# Editing a nanobody against an Aliamphritea cupin domain-containing protein

Target sequence: MAIFKMAGVQRAVTEALDDWGDTPVPEDGPASKLRGLAQTFDDDRVEVGVWEASPGRWRRQIEQAEMCYFLAGHCSYTDEAGVTTDIRAGDLLYFPANSLGIWEIHQPSRKVFIVHQ

Starting nanobody (VHH), numbered sequentially along the chain: QVQLVESGGGLVQAGGSLRLSCAVSGRTLGLYLGGWFRQAPGKEREFVAGISLFFGTTYVADSAKGRFTISRDNAKNSVYLQMDSLKPEDTALYYCAAGRSYKASGVIDEEFYDYWGQGTQVTVSS

Predicted starting complex, target first:
């Protein structure tokens, strides 16, 4: 089993990230444009990647537990209980499996993430 | 190793309804496209309805708009096709499919689907 390296994730290497498309607009404002790069390992039990999102707001269920670290930007996630987590560059987050809420991207934001099934 | 199993097909009178189910098993992490395609005898397989699981958006082919609804049950790893107001021209072998693409516009494009079921027959009699 070889080590995987994704070099340069902190820099905005726009040409290296795949176009993931626009988020659905929940009721107002612009759709976020998402770009990213991700790969699965361990017989599709682990997903590792980076994504970046432009300002926008959408409903997102995080189905599998996810750890992520934000490299840049400012966003927030408001859970079903109405609790808003403010997120900035340098923050590490853990989302329990089946977290449901609303992402709001206030400034262009980039994160690295790992998801384990 | 991902497996898809369709169910819910059968014989129904025109104007009737059927609900197709697609149970997805195995390693599902990274599967962001779910779709239904159909193939009538002597015709090419065509898109019916699909969902981008990453974005939560749904798409329905023009021939099925207003009549078919796609949905999913996350807890059961299942995708459903509710088929109402069925017509004889809906008679076909219906396949469910899943793909790893994050791109929502790929939901209508067969080439973005990596895994396919064996199909379930829907027959609509006049």

The structures and binding effects described here may be plausible, but all are computed predictions, not measurements.

## 1. Y102K

Binder Y102, in CDR3, rests against target W20 and A38 and hydrogen-bonds to target E47. Under Y102K, predicted affinity for the target holds steady. The lysine keeps the W20 contact and forms a salt bridge with E47, but no longer touches A38. The new charge pair may simply offset the loss of the ring. The starting design remains the baseline.

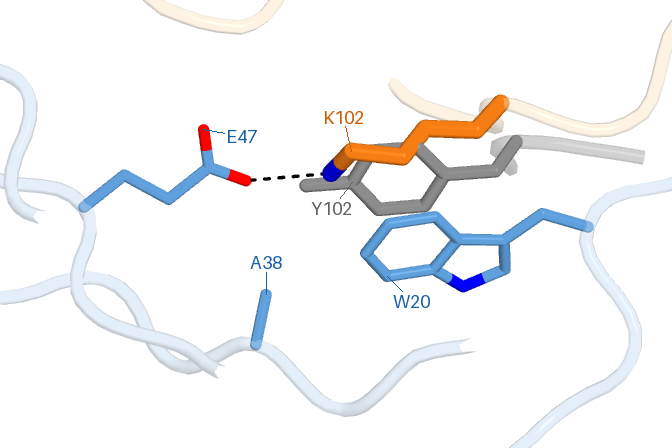
Y102K beside target W20, A38 and E47, with the old side chain gray, the new one orange and target residues blue. Each close-up shows one of several predicted models, with close polar atoms joined by dashes; the text goes by what most predictions agree on, which may be fewer bonds.

## 2. Y102R

The same tyrosine, lying between target W20, A38 and E47, now becomes arginine. Predicted binding of the target improves after Y102R. Like lysine, arginine lies against W20 and pairs with E47, and binder L29 again picks up target Q64. The contacts alone do not separate the two bases, but arginine's flat guanidinium group may suit both an indole ring and a carboxylate better. Y102R joins the baseline.

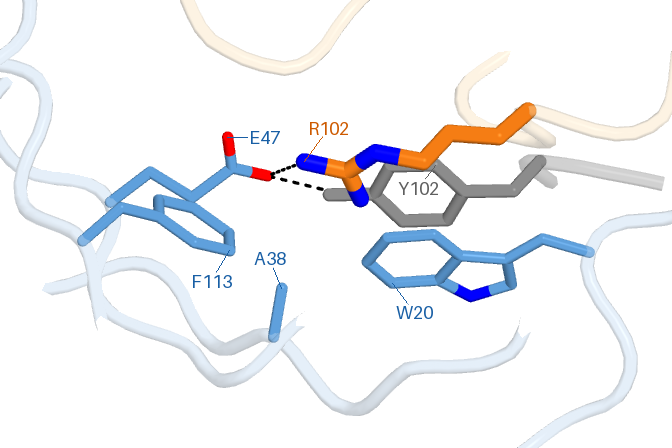
Y102R with target W20, A38, E47 and F113.

## 3. L53M+R102K

Binder L53, in CDR2, has no steady contact with the target, while R102 links target W20 and E47. Binding-wise, the L53M+R102K mutant is predicted to be impaired. M53 only grazes target R60 and E63, and K102 keeps both of arginine's partners. The result agrees with the earlier preference for arginine, although the methionine may also contribute. Neither edit is kept.

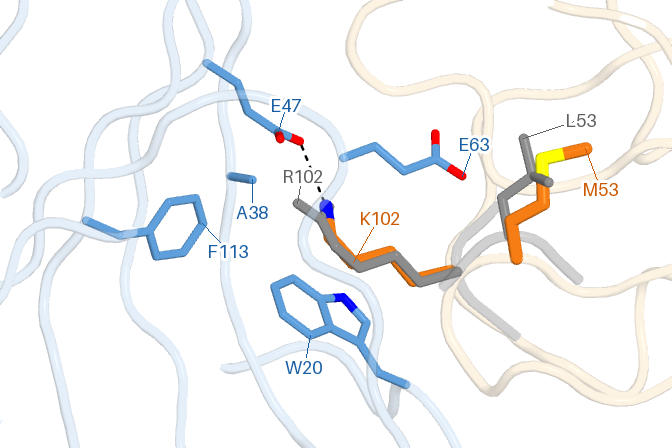
L53M+R102K with target W20, A38, E47, E63 and F113.

## 4. Y32I

Binder Y32, in CDR1, supplies another hydrogen bond to target E47. With Y32I, binding to the target drops sharply, per the model, and the mutant has no reliable docked position. Isoleucine is shorter and has no side-chain donor, so the likely cost is the bond to this glutamate, perhaps along with the support of the ring. The baseline keeps Y32.

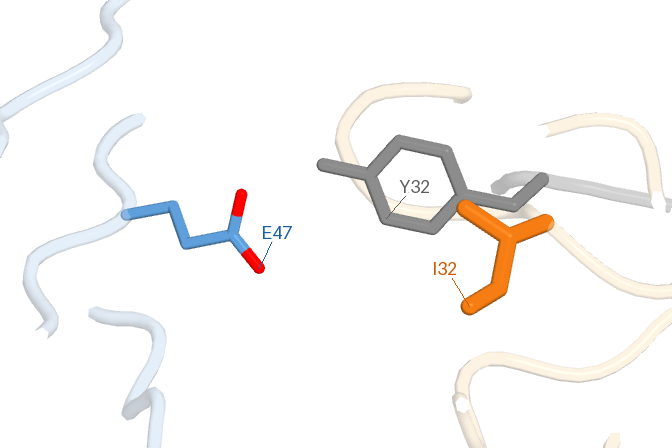
Y32I with target E47.

## 5. L53V+R102N

This mutant shortens both binder L53, which makes no lasting target contact, and R102, the partner of target W20 and E47. The computed effect of L53V+R102N on binding is strongly unfavorable, and no convincing complex emerges. Asparagine is neutral and probably too short to span the two target residues, though an effect of valine on CDR2 cannot be excluded. The baseline stands.

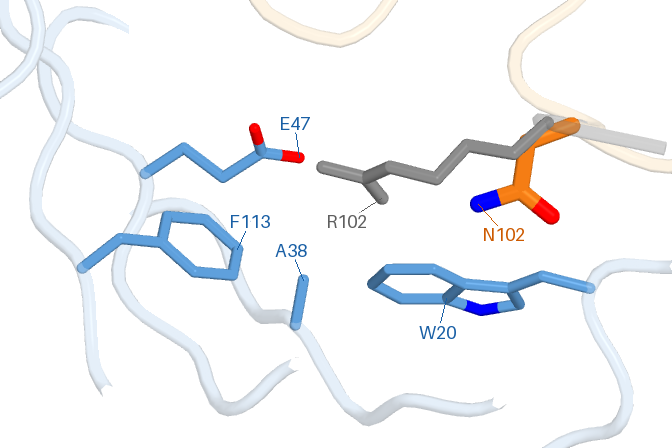
R102N overlaid on the baseline pose, with target W20, A38, E47 and F113.

## 6. R27E+K103V

Binder R27, in CDR1, lies along target D43, D44 and R45. It forms a salt bridge and a backbone hydrogen bond with D43, but sits near the like charge of R45. Binder K103, in CDR3, only brushes target D19 and W20.

Under R27E+K103V, predicted affinity falls steeply, and the binder cannot be placed with confidence. Both edits remove positive charge near target aspartates, and E27 would probably be repelled by D43 and D44. Their shares of the loss cannot be separated, and both are discarded.

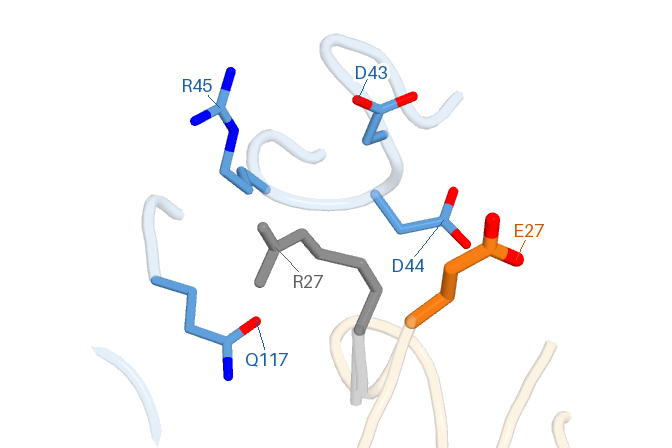
R27E with target D43, D44, R45 and Q117.

## 7. A104S

Binder A104, in CDR3, makes no consistent contact with the target. Modelled binding remains comparable after A104S. The serine lightly touches target W20, G21 and D22 without forming a steady hydrogen bond, so its hydroxyl seems to add little at this edge of the interface. The baseline retains alanine.

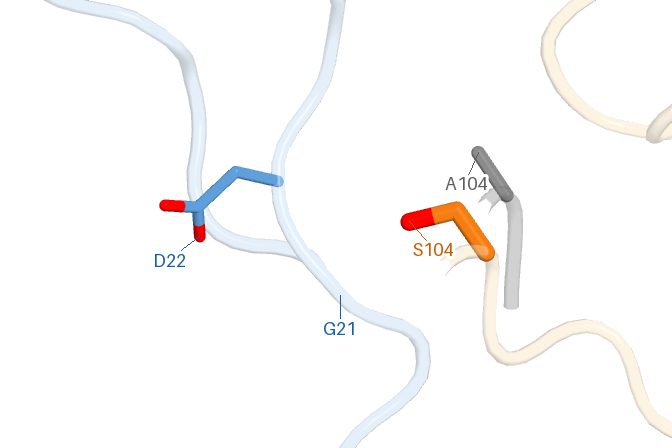
A104S with target G21 and D22.

## 8. R102E+K103L

Binder R102 pairs with target E47 and rests on W20, and its neighbor K103 skims target D19 and W20. Binding-wise, the R102E+K103L mutant is predicted to be severely impaired, with no dependable pose. A glutamate at 102 would face E47, turning attraction into repulsion, and leucine removes a further positive charge near D19. Either could contribute, and neither is carried forward.

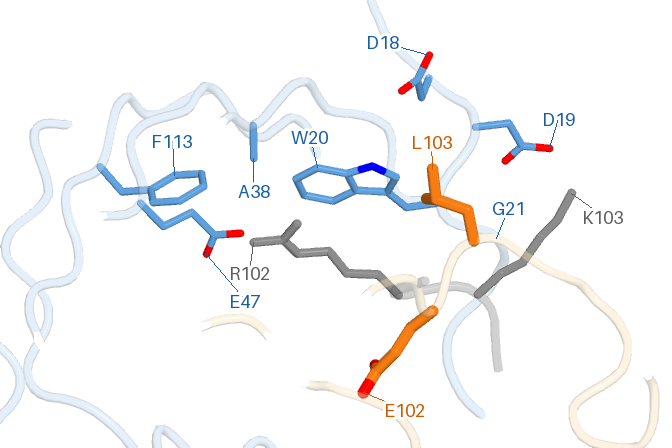
R102E+K103L overlaid on the baseline pose, with target D18, D19, W20, G21, A38, E47 and F113.

## 9. T28V+R102E

Binder T28, in CDR1, hydrogen-bonds to target Q117, while R102 engages target W20 and E47. With T28V+R102E, binding drops heavily, per the model, and the docking is again uncertain. Valine has threonine's shape without its hydroxyl, so it cannot make the same side-chain bond. The charge reversal shared with the previous mutant is a likely cause, but it is never tested alone. The baseline is unchanged.

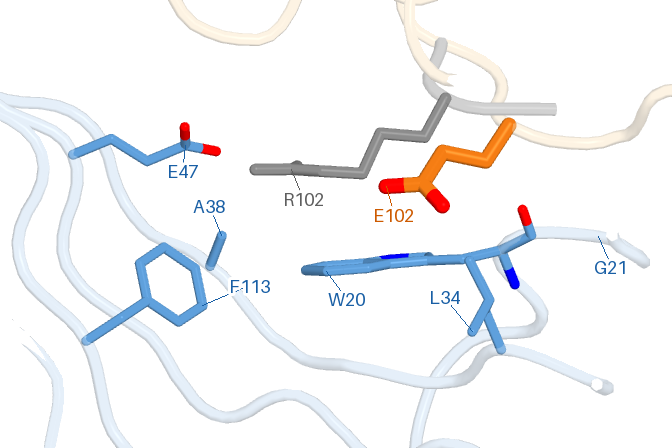
R102E with target W20, G21, L34, A38, E47 and F113.

## 10. L29Y+Y32V

Binder L29, in CDR1, nestles among target D44, R45, V46, E47, Q64, V115 and Q117, and its backbone hydrogen-bonds to Q117. Binder Y32 bonds to target E47. The predicted effect of L29Y+Y32V on binding is highly unfavorable, and no trustworthy pose is found. Tyrosine may be too bulky for the leucine's niche. However, valine at 32 resembles the isoleucine tried earlier and could explain the loss by itself. Both edits are dropped.

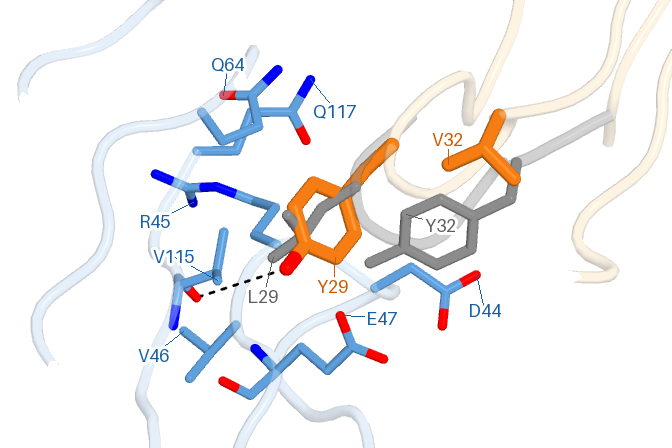
L29Y+Y32V with target D44, R45, V46, E47, Q64, V115 and Q117.

## 11. Y32E

Here binder Y32, the hydrogen-bond partner of target E47, takes a polar replacement. Under Y32E, predicted affinity goes far down, leaving no well-defined complex. Glutamate lacks the ring and the hydroxyl donor, and it would bring a second negative charge toward E47. Taken with isoleucine and valine, this suggests that the site needs tyrosine's reach and donor group. Y32 stays.

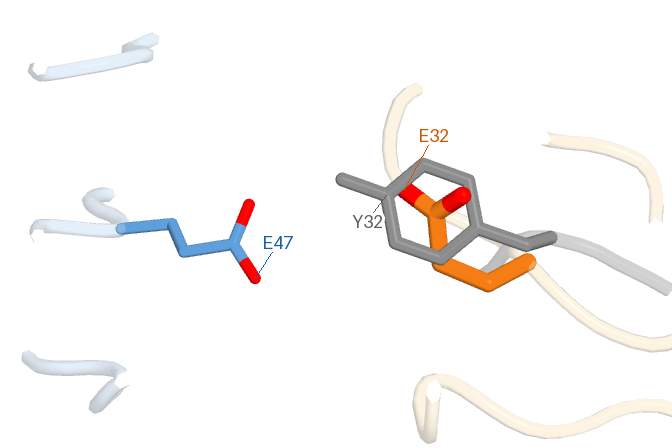
Y32E with target E47.

## 12. F55Y

Binder F55, in CDR2, lies against the target loop residues D22, T23 and P24. Predicted binding after F55Y remains about the same, although the pose shifts. Y55 now meets target L34, binder T57 bonds to the backbone of target D22, and binder R102 reaches target F113. Meanwhile, binder R27 loses its packing against target D43 and D44, and binder T28 its bond to target Q117. Gains and losses appear to cancel, and the baseline keeps F55.

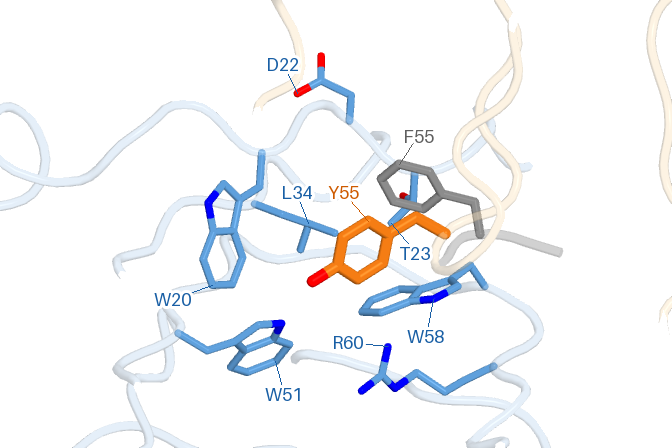
F55Y with target W20, D22, T23, L34, W51, W58 and R60.

## 13. T57R

Binder T57, in CDR2, makes only glancing contact with target P24. Binding-wise, the T57R mutant is impaired in the prediction. The arginine comes near target D22 but forms no salt bridge. Binder A104 gains a backbone hydrogen bond with target D19, while CDR1 gives up the same R27 and T28 contacts as in the previous mutant. A long, charged side chain seems to earn too little here to repay those losses. The edit is set aside.

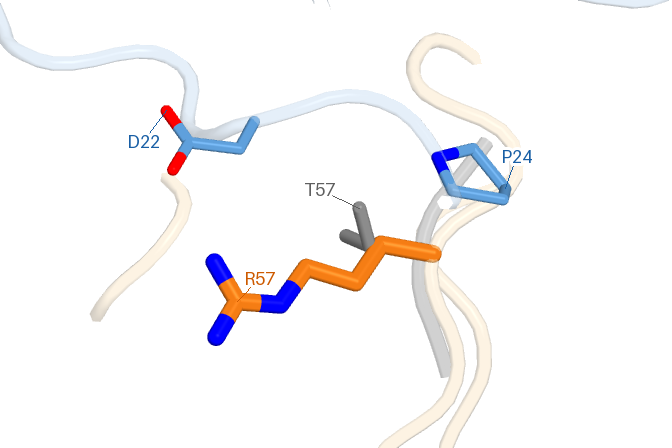
T57R with target D22 and P24, the baseline binder overlaid on the mutant's pose.

## 14. R102W

Binder R102, which rests on target W20 and pairs with E47, is exchanged for the largest aromatic residue. With R102W, binding drops markedly, per the model, and no pose is convincing. Since tyrosine is tolerated here, neither a ring nor a missing charge fully explains the result. The bulky indole probably cannot fit beside W20 while offering a donor to E47. Arginine remains in the baseline.

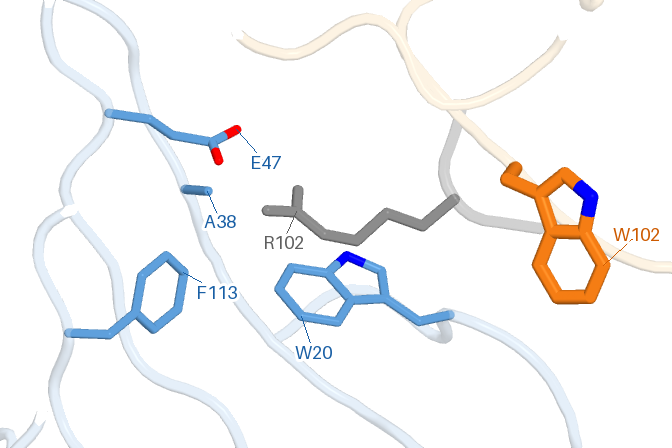
R102W overlaid on the baseline pose, with target W20, A38, E47 and F113.

## 15. T57I

Binder T57, at the fringe of target P24, now becomes isoleucine. The computed effect of T57I on binding is favorable. I57 settles against P24, which binder F55 releases. Elsewhere, binder L29, F54 and R100 add contacts with target H116, W51 and D44, respectively. A compact hydrocarbon side chain probably matches the nonpolar proline ring better than threonine or arginine does. T57I joins Y102R in the baseline.

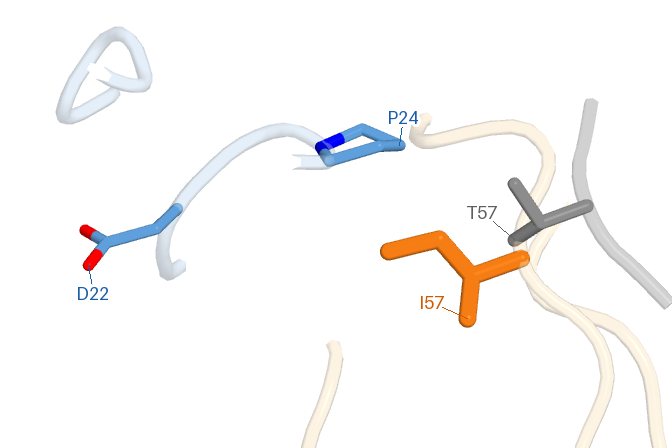
T57I with target D22 and P24.

## 16. T28K+F54Y

Binder T28 hydrogen-bonds to target Q117, and binder F54, in CDR2, sits among target W20, L34, W51 and R60. Under T28K+F54Y, predicted affinity goes up.

K28 forms a salt bridge with target D43, bonds to its backbone and lies against D44. It takes over the D43 bonds from binder R27, which is no longer close to the like charge of target R45. Binder L29 gains a backbone hydrogen bond with target D44. Y54 gives up W20 and L34 but hydrogen-bonds to W51 and, through a backbone group, to R60, against which it still rests. Either set of polar contacts could explain the gain, and both edits enter the baseline.

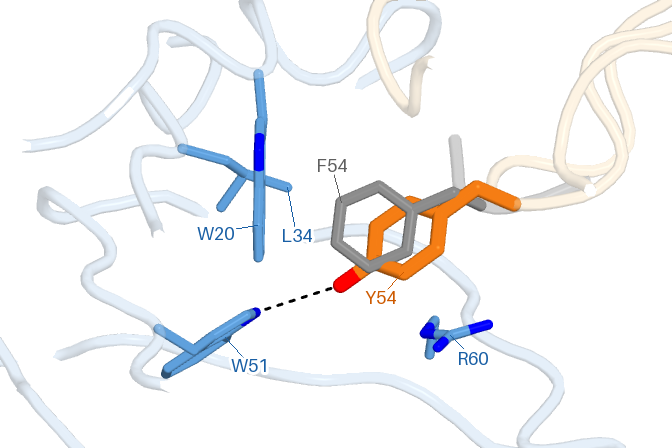
F54Y with target W20, L34, W51 and R60.

## 17. K28T+A104S

Binder K28 holds target D43 and D44, while binder A104 now just grazes target P24. Predicted binding deteriorates greatly after K28T+A104S. T28 returns to target Q117, and S104 makes a backbone hydrogen bond with target W20. Binder R27 is again near the positive target R45, L29 loses its backbone bond with target D44, and binder F55 and I57 lose target P24 and V25, respectively. Because A104S is neutral on an earlier baseline, removing the lysine is the likelier cause, though this mutant does not isolate it. Neither edit is adopted.

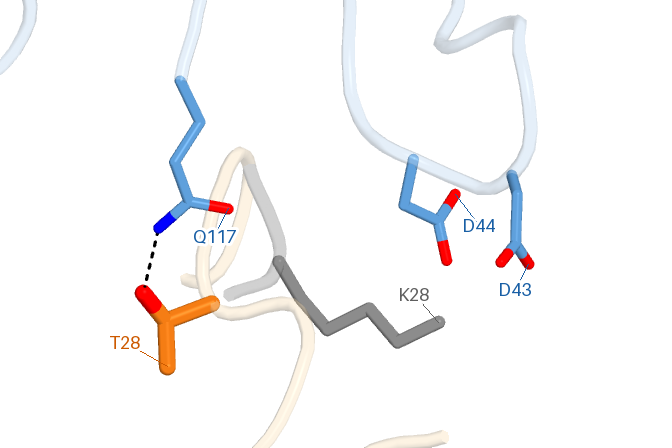
K28T with target D43, D44 and Q117.

## What the target wants from a binder

The best design carries T28K+F54Y+T57I+Y102R. It is predicted to bind far better than the starting nanobody, with moderate confidence in the modelled interface.

Final sequence: QVQLVESGGGLVQAGGSLRLSCAVSGRKLGLYLGGWFRQAPGKEREFVAGISLYFGITYVADSAKGRFTISRDNAKNSVYLQMDSLKPEDTALYYCAAGRSRKASGVIDEEFYDYWGQGTQVTVSS

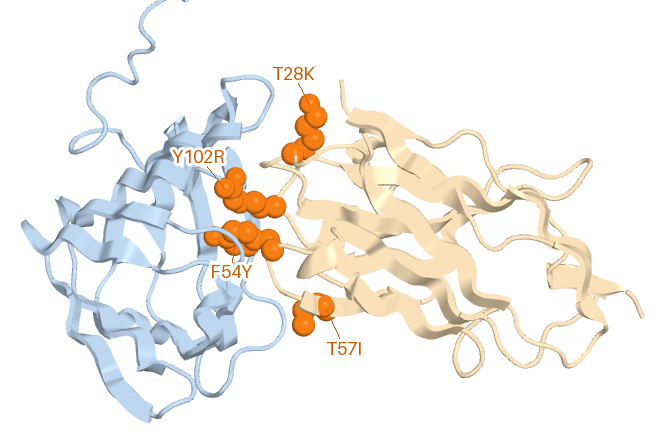
The final complex, with the target pale blue, the binder pale orange and side chains that differ from the start as orange spheres.

The predictions favor a binder that serves target E47 from two positions: a hydrogen-bonding tyrosine at 32, and an arginine at 102 that also rests on target W20. Positive side chains meet the other acidic sites, with binder K28 at target D43, R100 at D44, K103 at D19 and framework R72 at E63, although none of these is tested alone.

Shape matters alongside charge. Binder L29 fills the niche around target V46 and V115 and bonds to the backbone of D44. In CDR2, the models favor a tyrosine at 54 beside target W51 and R60, an aromatic ring at 55, and a compact nonpolar residue at 57 by target P24 and V25.

The predictions argue against replacing binder Y32 with an aliphatic or acidic residue, and against tryptophan at 102 or arginine at 57. On the evidence of paired edits, they also disfavor a short side chain at 102, and negative charge at 27 or 102, where it would face the target's own carboxylates.